# Mutating a nanobody against ketopantoate hydroxymethyltransferase

The target is ketopantoate hydroxymethyltransferase from Paenibacillaceae, possibly a single domain of it.

Target sequence: MIKQSYLHELAQYTKDKITKLVVNDVLEITDFNLKEVDANNVELEAVIPFGAMATVTKIELKGSMNDVIATKTVFLPIVEDTIIQQVITFVEVL

Starting nanobody, numbered sequentially along the chain: EVQLQASGGGLVQAGGSLRLSCAASGSFDSILIWAWYRQSPGKERELVAKSAGGRTYYADSVKGRFTISNDAAKNTVDLQMNSLKPEDTAVYYCNAFLLKEVLDNWEALVVWGQGTQVTVSS

Structure prediction before any mutation:
């Protein structure tokens, strides 16, 4: 059983490891609207300006060495300035 | 879904060496922290070694004798245990902190492997 204080430390560690959000391999976002730990979740928010791309098809979480921490395929049409929210929730598997 | 499989335990004479290995399987993106813990009868599980972001930590009782190393491409971690002492006798557990994609978002998982017995005879 992992103590809640350690889960919070892991969340902070994870937040600090993620230094940029990369969209469609072209838009690198390092200046987040929100990058916080809340209730042991890591919460990230960034804005994709209208005109930057027609559709978001890939989101990557990357570290300072440009290492891919996590990646997913999505389908999000951009028809106005759009807030991209990414949340990491924590689970212990016994 | 995500599982850790540890191996390499056994019986060895004092002064000997063993190499423990742990492999992660299942669906996940990356492992951020690998750790080895051990538990002796009547004692609490204790951290032996940890590898996080290229930095390593060792319990004082094993420094200079044990080496943690991992292979990111294979998603494995090893613990090389040298100059073993009877006091190192314990069940050893691998542990991983990892990220994975889920339907709408991400999960960070703390996963435990099954223990492997190490017995050091005098």
């Amino acid at each position: 059983m992992i103590k809640q204080s350690y889960l919070h430390e892991l969340a902070q560690y994870t937040k600090d490891k993620i230094t940029k959000l990369v969209v469609n391999d072209v838009l690198e976002i390092t200046d987040f609207n929100l990058k916080e730990v809340d209730a042991n979740n890591v919460e990230l928010e960034a804005v994709i300006p209208f005109g930057a791309m027609a559709t978001v098809t890939k989101i990557e979480l990357k570290g300072s060495m440009n290492d891919v921490i996590a990646t997913k395929t999505v389908f999000l049409p951009i028809v106005e300035d759009t807030i991209i929210q990414q949340v990491i929730t924590f689970v212990e598997v016994l | 879904e995500v599982q850790l499989q540890a191996s390499g335990g056994g019986l060895v004479q004092a002064g000997g060496s063993l190499r423990l290995s742990c492999a992660a399987s299942g669906s996940f993106d990356s492992i951020l922290i690998w750790a080895w813990y051990r538990q002796s009868p009547g004692k609490e599980r204790e951290l032996v070694a940890k590898s996080a972001g290229g930095r390593t930590y060792y319990a004082d009782s094993v420094k200079g004798r044990f080496t943690i190393s991992n292979d990111a491409a294979k998603n494995t971690v090893d613990l090389q245990m040298n100059s073993l002492k009877p006091e190192d006798t314990a069940v050893y557990y691998c542990n991983a902190f990892l990220l994975k994609e889920v339907l709408d978002n991400w999960e960070a998982l703390v996963v435990w492997g099954q223990g492997t017995q190490v017995t050091v005879s005098s």

Nothing here was measured: every structure and every effect on binding is a model's prediction.

## 1. If we introduce A52L, should we expect the binder to improve?

No, expect no meaningful change. The binder's A52, in CDR2, only grazes Y13 on a target helix. Leucine reaches far enough to rest against that ring, and the binder's L99 picks up target I69. These added contacts bring no predicted benefit, so the starting design remains the incumbent.

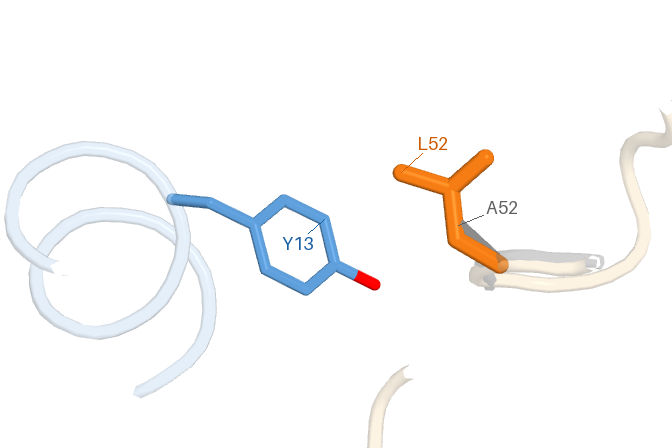
A52L beside target Y13, with the old side chain in gray, the new one in orange and the target's residues in blue. These views use one predicted model apiece and draw its polar contacts as dashes; a bond that most other predictions lack is treated as absent in the text.

## 2. Is the binder predicted to attach better after S30R+F97N+E107M?

No, it is predicted to attach less well, and the variant is dropped. In the incumbent, S30 in CDR1 hydrogen-bonds to the backbone of target I69. In CDR3, F97 lies against target L10 and F90, and E107 against target V91. The variant cannot be placed reliably, so its contacts are unknown. Putting polar asparagine on a hydrophobic patch is a plausible cost, but the mutations are not separated.

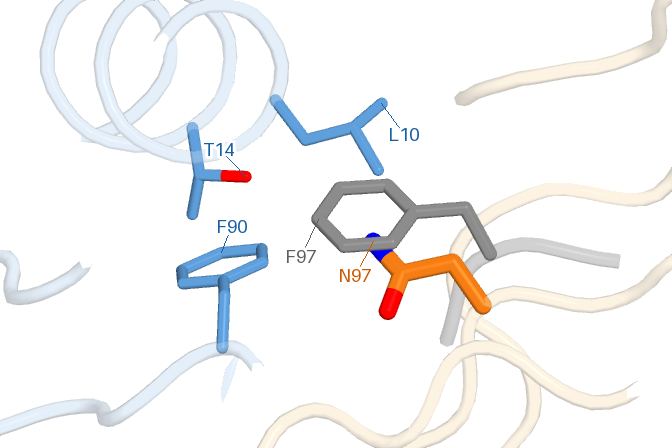
F97N with target L10, T14 and F90.

## 3. Is the A108G variant expected to bind worse than the incumbent?

No, it is predicted to bind better. The binder's A108, in CDR3, pairs backbone to backbone with target strand residues T89 and V91 and touches F90. Glycine keeps the pairing and gives up the F90 contact. Elsewhere, binder L99 gains target I69, the backbone of binder D104 bonds to target K72, and binder L109 loses target V91. Removing the methyl group may let the loop settle more comfortably along the strand. A108G is carried forward.

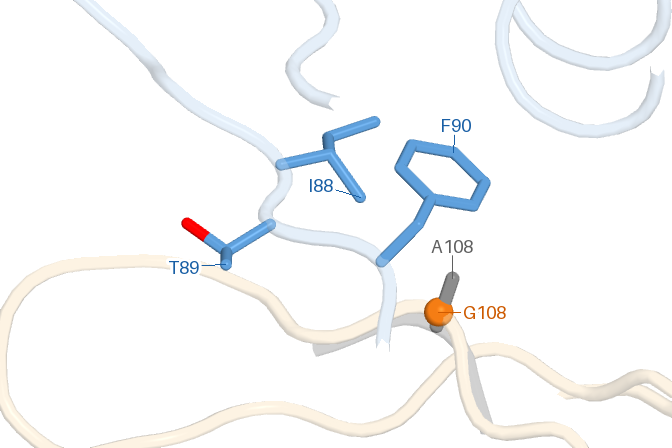
A108G with target I88, T89 and F90.

## 4. What does A52G do to the binder's predicted affinity?

Nothing meaningful; predicted affinity holds steady. Glycine brushes target Y13 as lightly as alanine does. Since neither enlarging nor removing this side chain matters much, position 52 appears tolerant. The incumbent stays.

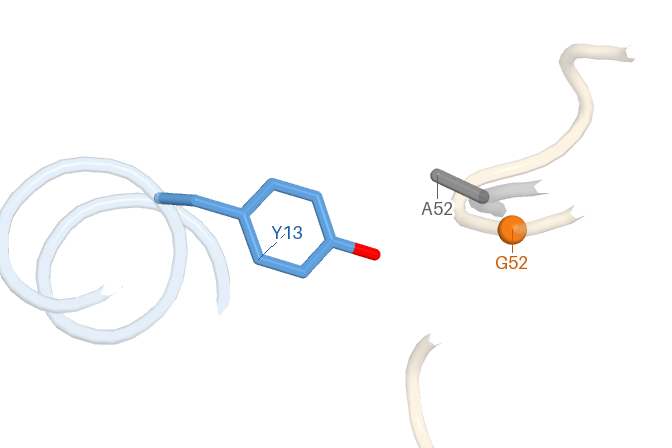
A52G beside target Y13.

## 5. Could S30V+N105S+G108A cost the binder some of its grip?

Yes, the predicted grip loosens sharply. Valine removes the hydroxyl of binder S30, which bonds to the backbone of target I69. Serine shortens CDR3's N105, which touches target V87 and bonds to its backbone. Alanine restores the methyl group at 108. No dependable pose emerges, and although undoing A108G may contribute, the loss cannot be assigned to any one mutation. None is kept.

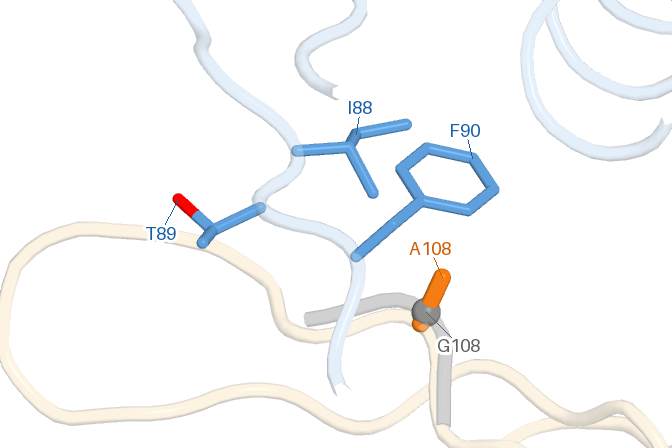
G108A with target I88, T89 and F90.

## 6. Would V110A make the binder better?

Probably not; the prediction is far worse. The binder's V110, in CDR3, pairs with the backbone of target V91 and V93 while its side chain meets I2 and E92. Alanine retains the pairing and the E92 contact but no longer reaches I2. New contacts from binder L32 to target T14 and binder L99 to target F90 do not compensate. Valine's hydrophobic bulk and preference for strands both probably matter, and it stays.

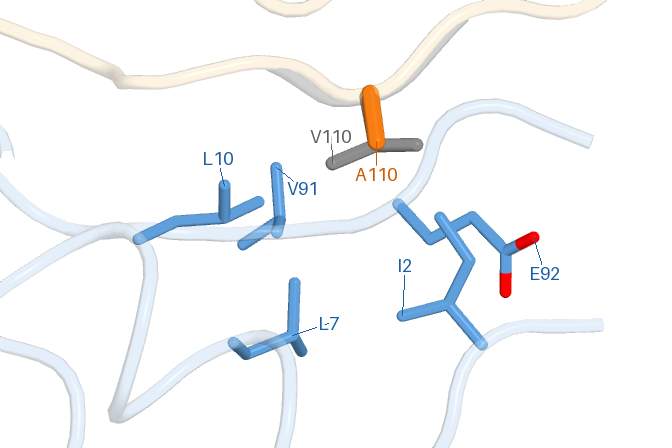
V110A with target I2, L7, L10, V91 and E92.

## 7. If we introduce F97Y, should we expect an improvement?

No, expect about the same binding. Tyrosine preserves the ring contacts of binder F97 with target L10 and F90 and adds a hydrogen bond to target T14. That bond may only repay the cost of taking the hydroxyl out of water. The incumbent keeps phenylalanine.

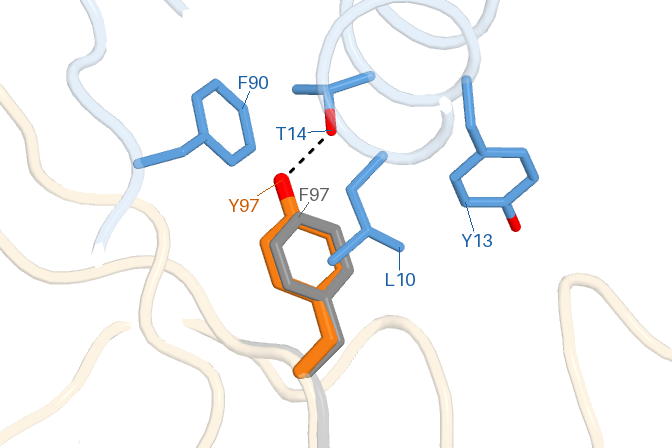
F97Y with target L10, Y13, T14 and F90.

## 8. After G108Y, is the binder predicted to attach better than before?

No, its predicted attachment is much weaker, and the model finds no convincing placement. The binder's G108 lies close enough to target T89 and V91 for their backbones to pair. A large ring probably cannot fit without prying them apart, which agrees with glycine outperforming even alanine. Glycine stays.

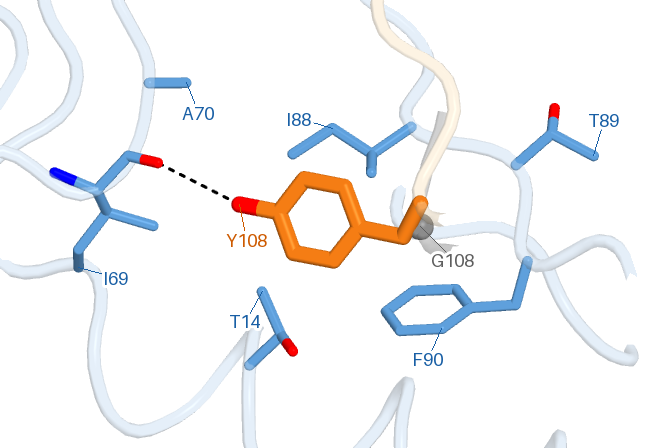
G108Y with target T14, I69, A70, I88, T89 and F90.

## 9. Is the A52V+R55S+N105S variant expected to bind worse than the incumbent?

No, it is predicted to bind better. The binder's V52 rests against target Y13, which alanine only skimmed. Position 55, also in CDR2, makes no lasting contact as either arginine or serine. Binder S105 gives up asparagine's packing against target V87, keeps the bond to its backbone and adds one to target Q86.

Nearby, the backbone of binder D104 also bonds to Q86, while binder W106 trades its hydrogen bond with Q86 for packing. Binder G53 loses its backbone bond to target Y13, and binder L99 leaves target I69. The rearrangement around Q86 may explain the gain, but no mutation is isolated. All three are carried forward.

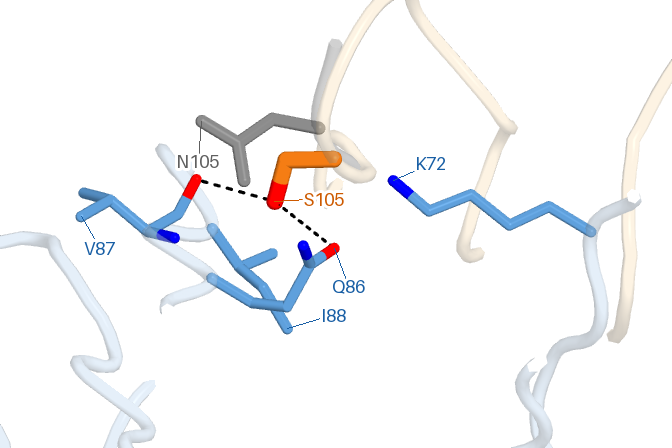
N105S with target K72, Q86, V87 and I88.

## 10. What does S105Q+W106K+G108Y do to predicted affinity?

It lowers it greatly, leaving no trustworthy pose. The binder's W106, in CDR3, spreads across target L61, A70, T71, K72, Q86 and I88. Lysine replaces that broad ring with a thin, charged chain, while glutamine lengthens the serine that bonds to target Q86 and V87. G108Y is already very costly alone, so the effect of the other two is unknown. The variant is dropped.

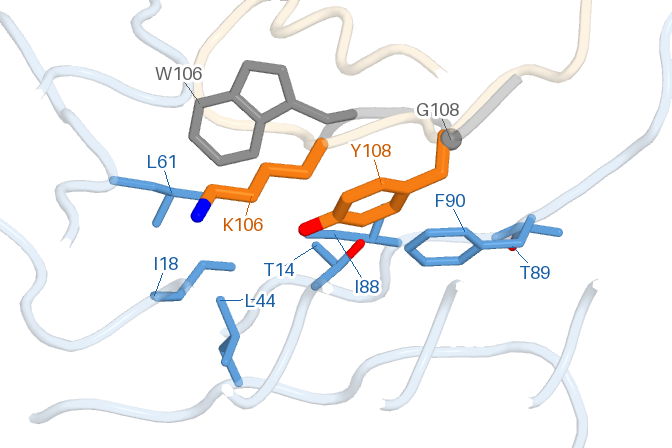
W106K and G108Y, laid onto the earlier design's pose, with target T14, I18, L44, L61, I88, T89 and F90.

## 11. Could L109F cost the binder some of its grip?

Yes, the modelled grip loosens severely. The binder's L109, in CDR3, leans on target V93 and sits between the backbone-paired G108 and V110. Phenylalanine is also hydrophobic, yet the variant has no reliable pose. A rigid ring may disturb this stretch, though there are no new contacts to confirm that. Leucine stays.

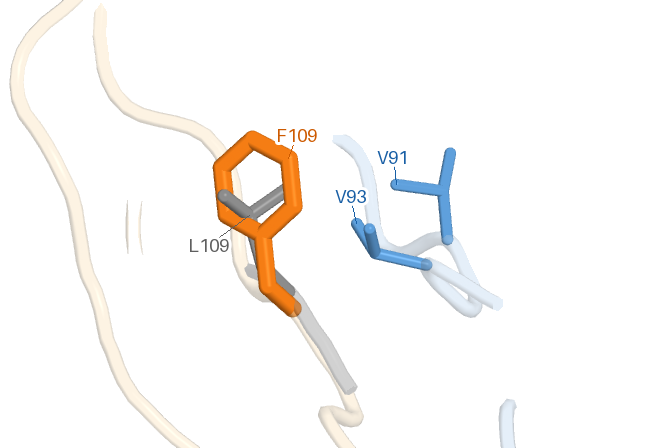
L109F with target V91 and V93.

## 12. Would S30V make the binder better?

Probably not; predicted binding looks unchanged. The binder's S30 hydrogen-bonds to the backbone of target I69, whereas valine makes a nonpolar contact with the same residue. The exchange seems roughly even, suggesting that this bond is dispensable. The incumbent keeps serine.

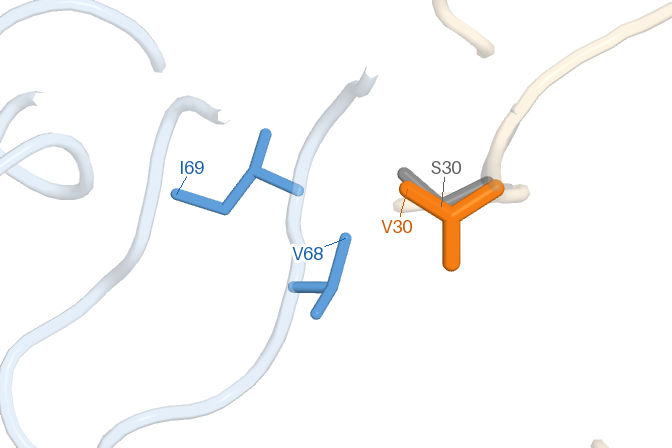
S30V with target V68 and I69.

## 13. If we introduce G53Y+D104V+E107L, should we expect the binder to improve?

No, expect a steep decline. In the incumbent, G53 in CDR2 grazes target Y13, the backbone of D104 bonds to target K72 and Q86, and E107 only skims target I88 and T89. The mutations add bulk at 53 and replace acidic CDR3 residues with hydrophobic ones, which might reshape the loops. With no credible pose, the cause remains open. None is kept.

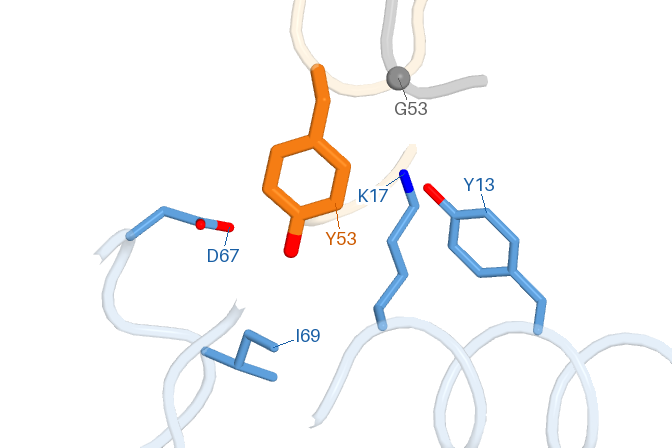
G53Y with target Y13, K17, D67 and I69.

## 14. Is the binder predicted to attach better after E101M+S105T+L109Y?

No, it is predicted to attach far less well and cannot be placed with confidence. Methionine removes the negative charge of binder E101, which lies against target K72. Threonine adds a branch where binder S105 bonds to target Q86 and V87. Tyrosine puts a ring at 109, beside target V93, making it a suspect after L109F, though not a proven cause. The incumbent stays.

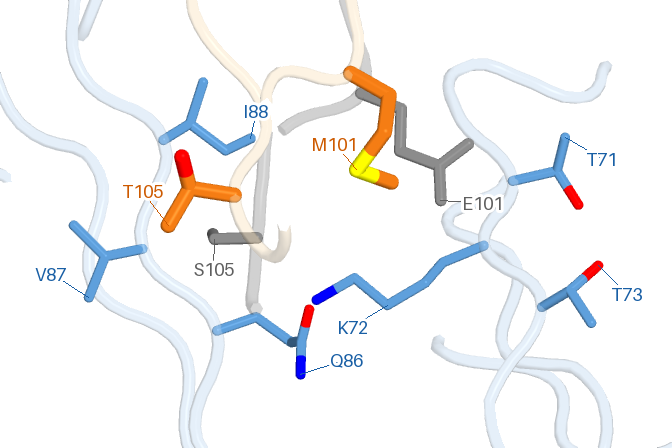
S105T and E101M with target T71, K72, T73, Q86, V87 and I88.

## 15. Is the L103P+S105G+G108A variant expected to bind worse than the incumbent?

Yes, it is predicted to be far worse. The binder's L103 has no stable contact, whereas the backbones of P103, G105 and neighboring V102 all bond to target K72. Position 105 loses serine's bonds to target Q86 and V87. Binder A108 keeps the strand pairing and touches target F90 again.

Binder D104 exchanges target K72 and Q86 for backbone pairing with V87. In CDR1, D29 loses its bond to target T71, while L32 gains target I69. Proline and glycine alter backbone flexibility, so CDR3 may settle into a less favorable shape despite its new bonds. The variant is dropped.

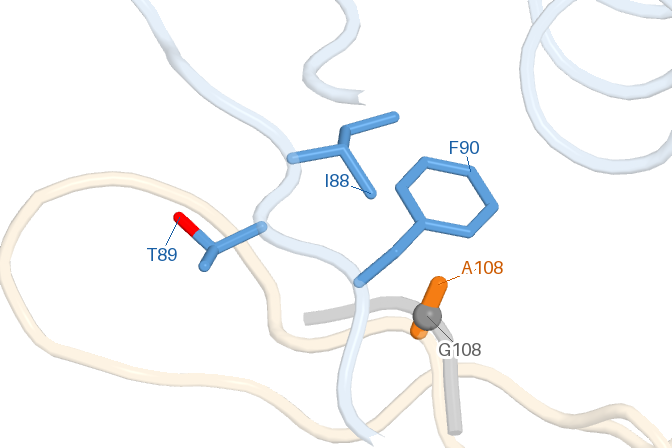
G108A with target I88, T89 and F90.

## 16. What does G53F+D104W+V111L do to predicted affinity?

It lowers it substantially. Binder F53 lies against target Y13 and K17, while binder L32 loses K17. The backbone of binder W104 keeps target Q86 but loses K72, which bonds to binder V102 and L103 instead. Binder W106 gains a bond to the backbone of target T71, and L111 touches target V93 just as valine does. These contacts do not clearly explain the drop, although removing an acid near K72 may contribute. None of the mutations is kept.

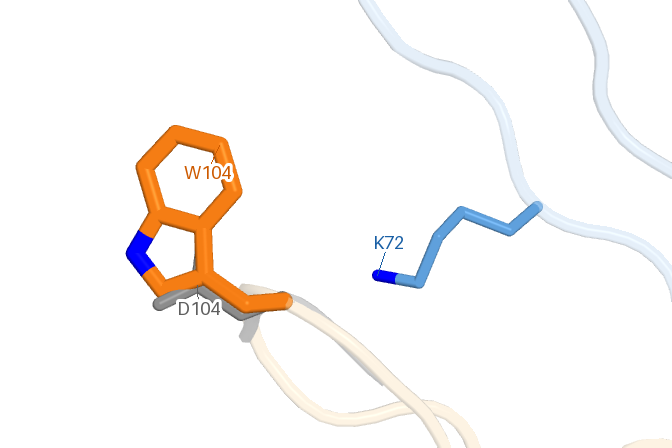
D104W beside target K72.

## 17. Could W106Y cost the binder some of its grip?

Yes, the predicted grip weakens greatly. Tyrosine still meets target L61, A70, T71, K72 and I88, and it adds bonds to the backbone of T71 and K72, but it loses Q86. Binder E101 gains a salt bridge and V102 a backbone bond with target K72, while binder D104 loses its bonds to K72 and Q86. The extra polar contacts apparently cannot replace tryptophan's broader ring, so tryptophan stays.

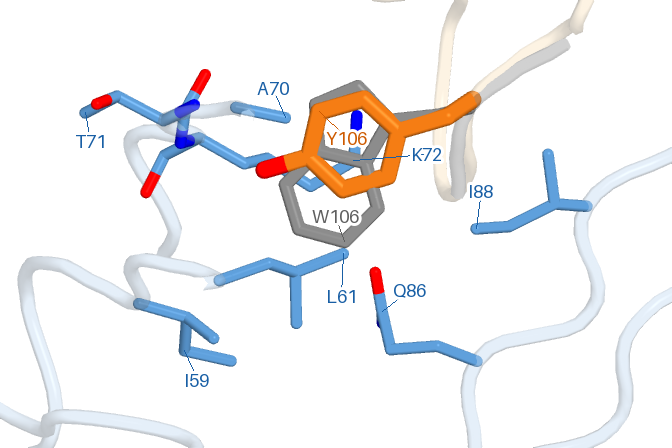
W106Y with target I59, L61, A70, T71, K72, Q86 and I88.

## 18. Would D29T+S105D+L109Y make the binder better?

Probably not; the prediction is much worse, with no dependable pose. The binder's D29 touches target A70 and bonds to the backbone of T71, which threonine may not reproduce. Aspartate brings a charge to where binder S105 bonds to target Q86 and V87, and tyrosine again places a ring beside target V93. Their separate effects are unknown, and none is kept.

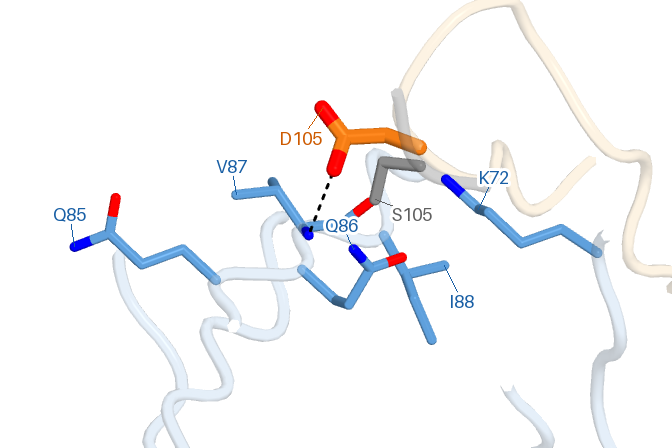
S105D with target K72, Q85, Q86, V87 and I88.

## Which design comes out best?

Variant 9 does, carrying A52V+R55S+N105S+A108G. It is predicted to bind far better than the starting nanobody, with moderate confidence in the modelled interface.

Final sequence: EVQLQASGGGLVQAGGSLRLSCAASGSFDSILIWAWYRQSPGKERELVAKSVGGSTYYADSVKGRFTISNDAAKNTVDLQMNSLKPEDTAVYYCNAFLLKEVLDSWEGLVVWGQGTQVTVSS

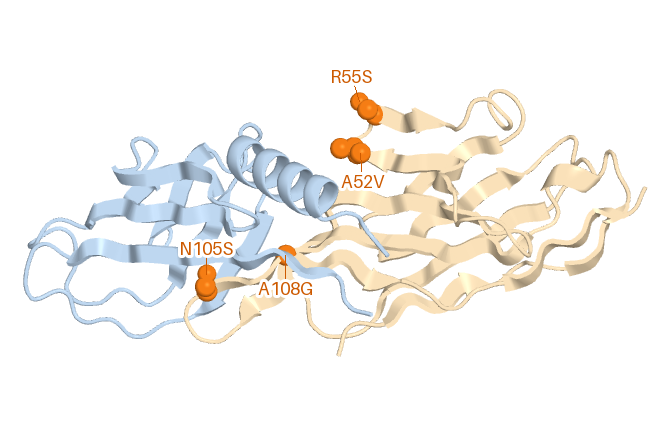
The final complex, with the target in pale blue, the binder in pale orange and the side chains that differ from the start as orange spheres.

## What does this target want from a binder?

The predictions favor a CDR3 that runs along the target's Q86–V93 stretch, pairing backbones through binder positions 108 and 110. Glycine does best at 108. Valine at 110 reaches target I2, and leucine suits 109 beside target V93. Binder V111 and framework W112 extend the contact over target V93, I2 and E92.

Tryptophan is favored at binder position 106, covering the patch around target L61, A70 and I88. Either phenylalanine or tyrosine serves at 97, against target L10 and F90. Serine at 105 fits the polar contacts with target Q86 and V87, although its benefit is seen only in combination. Binder positions 30 and 52 tolerate the modest changes tried alone.

The predictions argue against rings at 108 or 109 and against shrinking 106 or 110. Bulky residues at 53 and hydrophobic ones at 104 deserve caution, though they appear only in combined variants. Extra contacts alone are a poor guide, since several variants gain them with no improvement in predicted binding.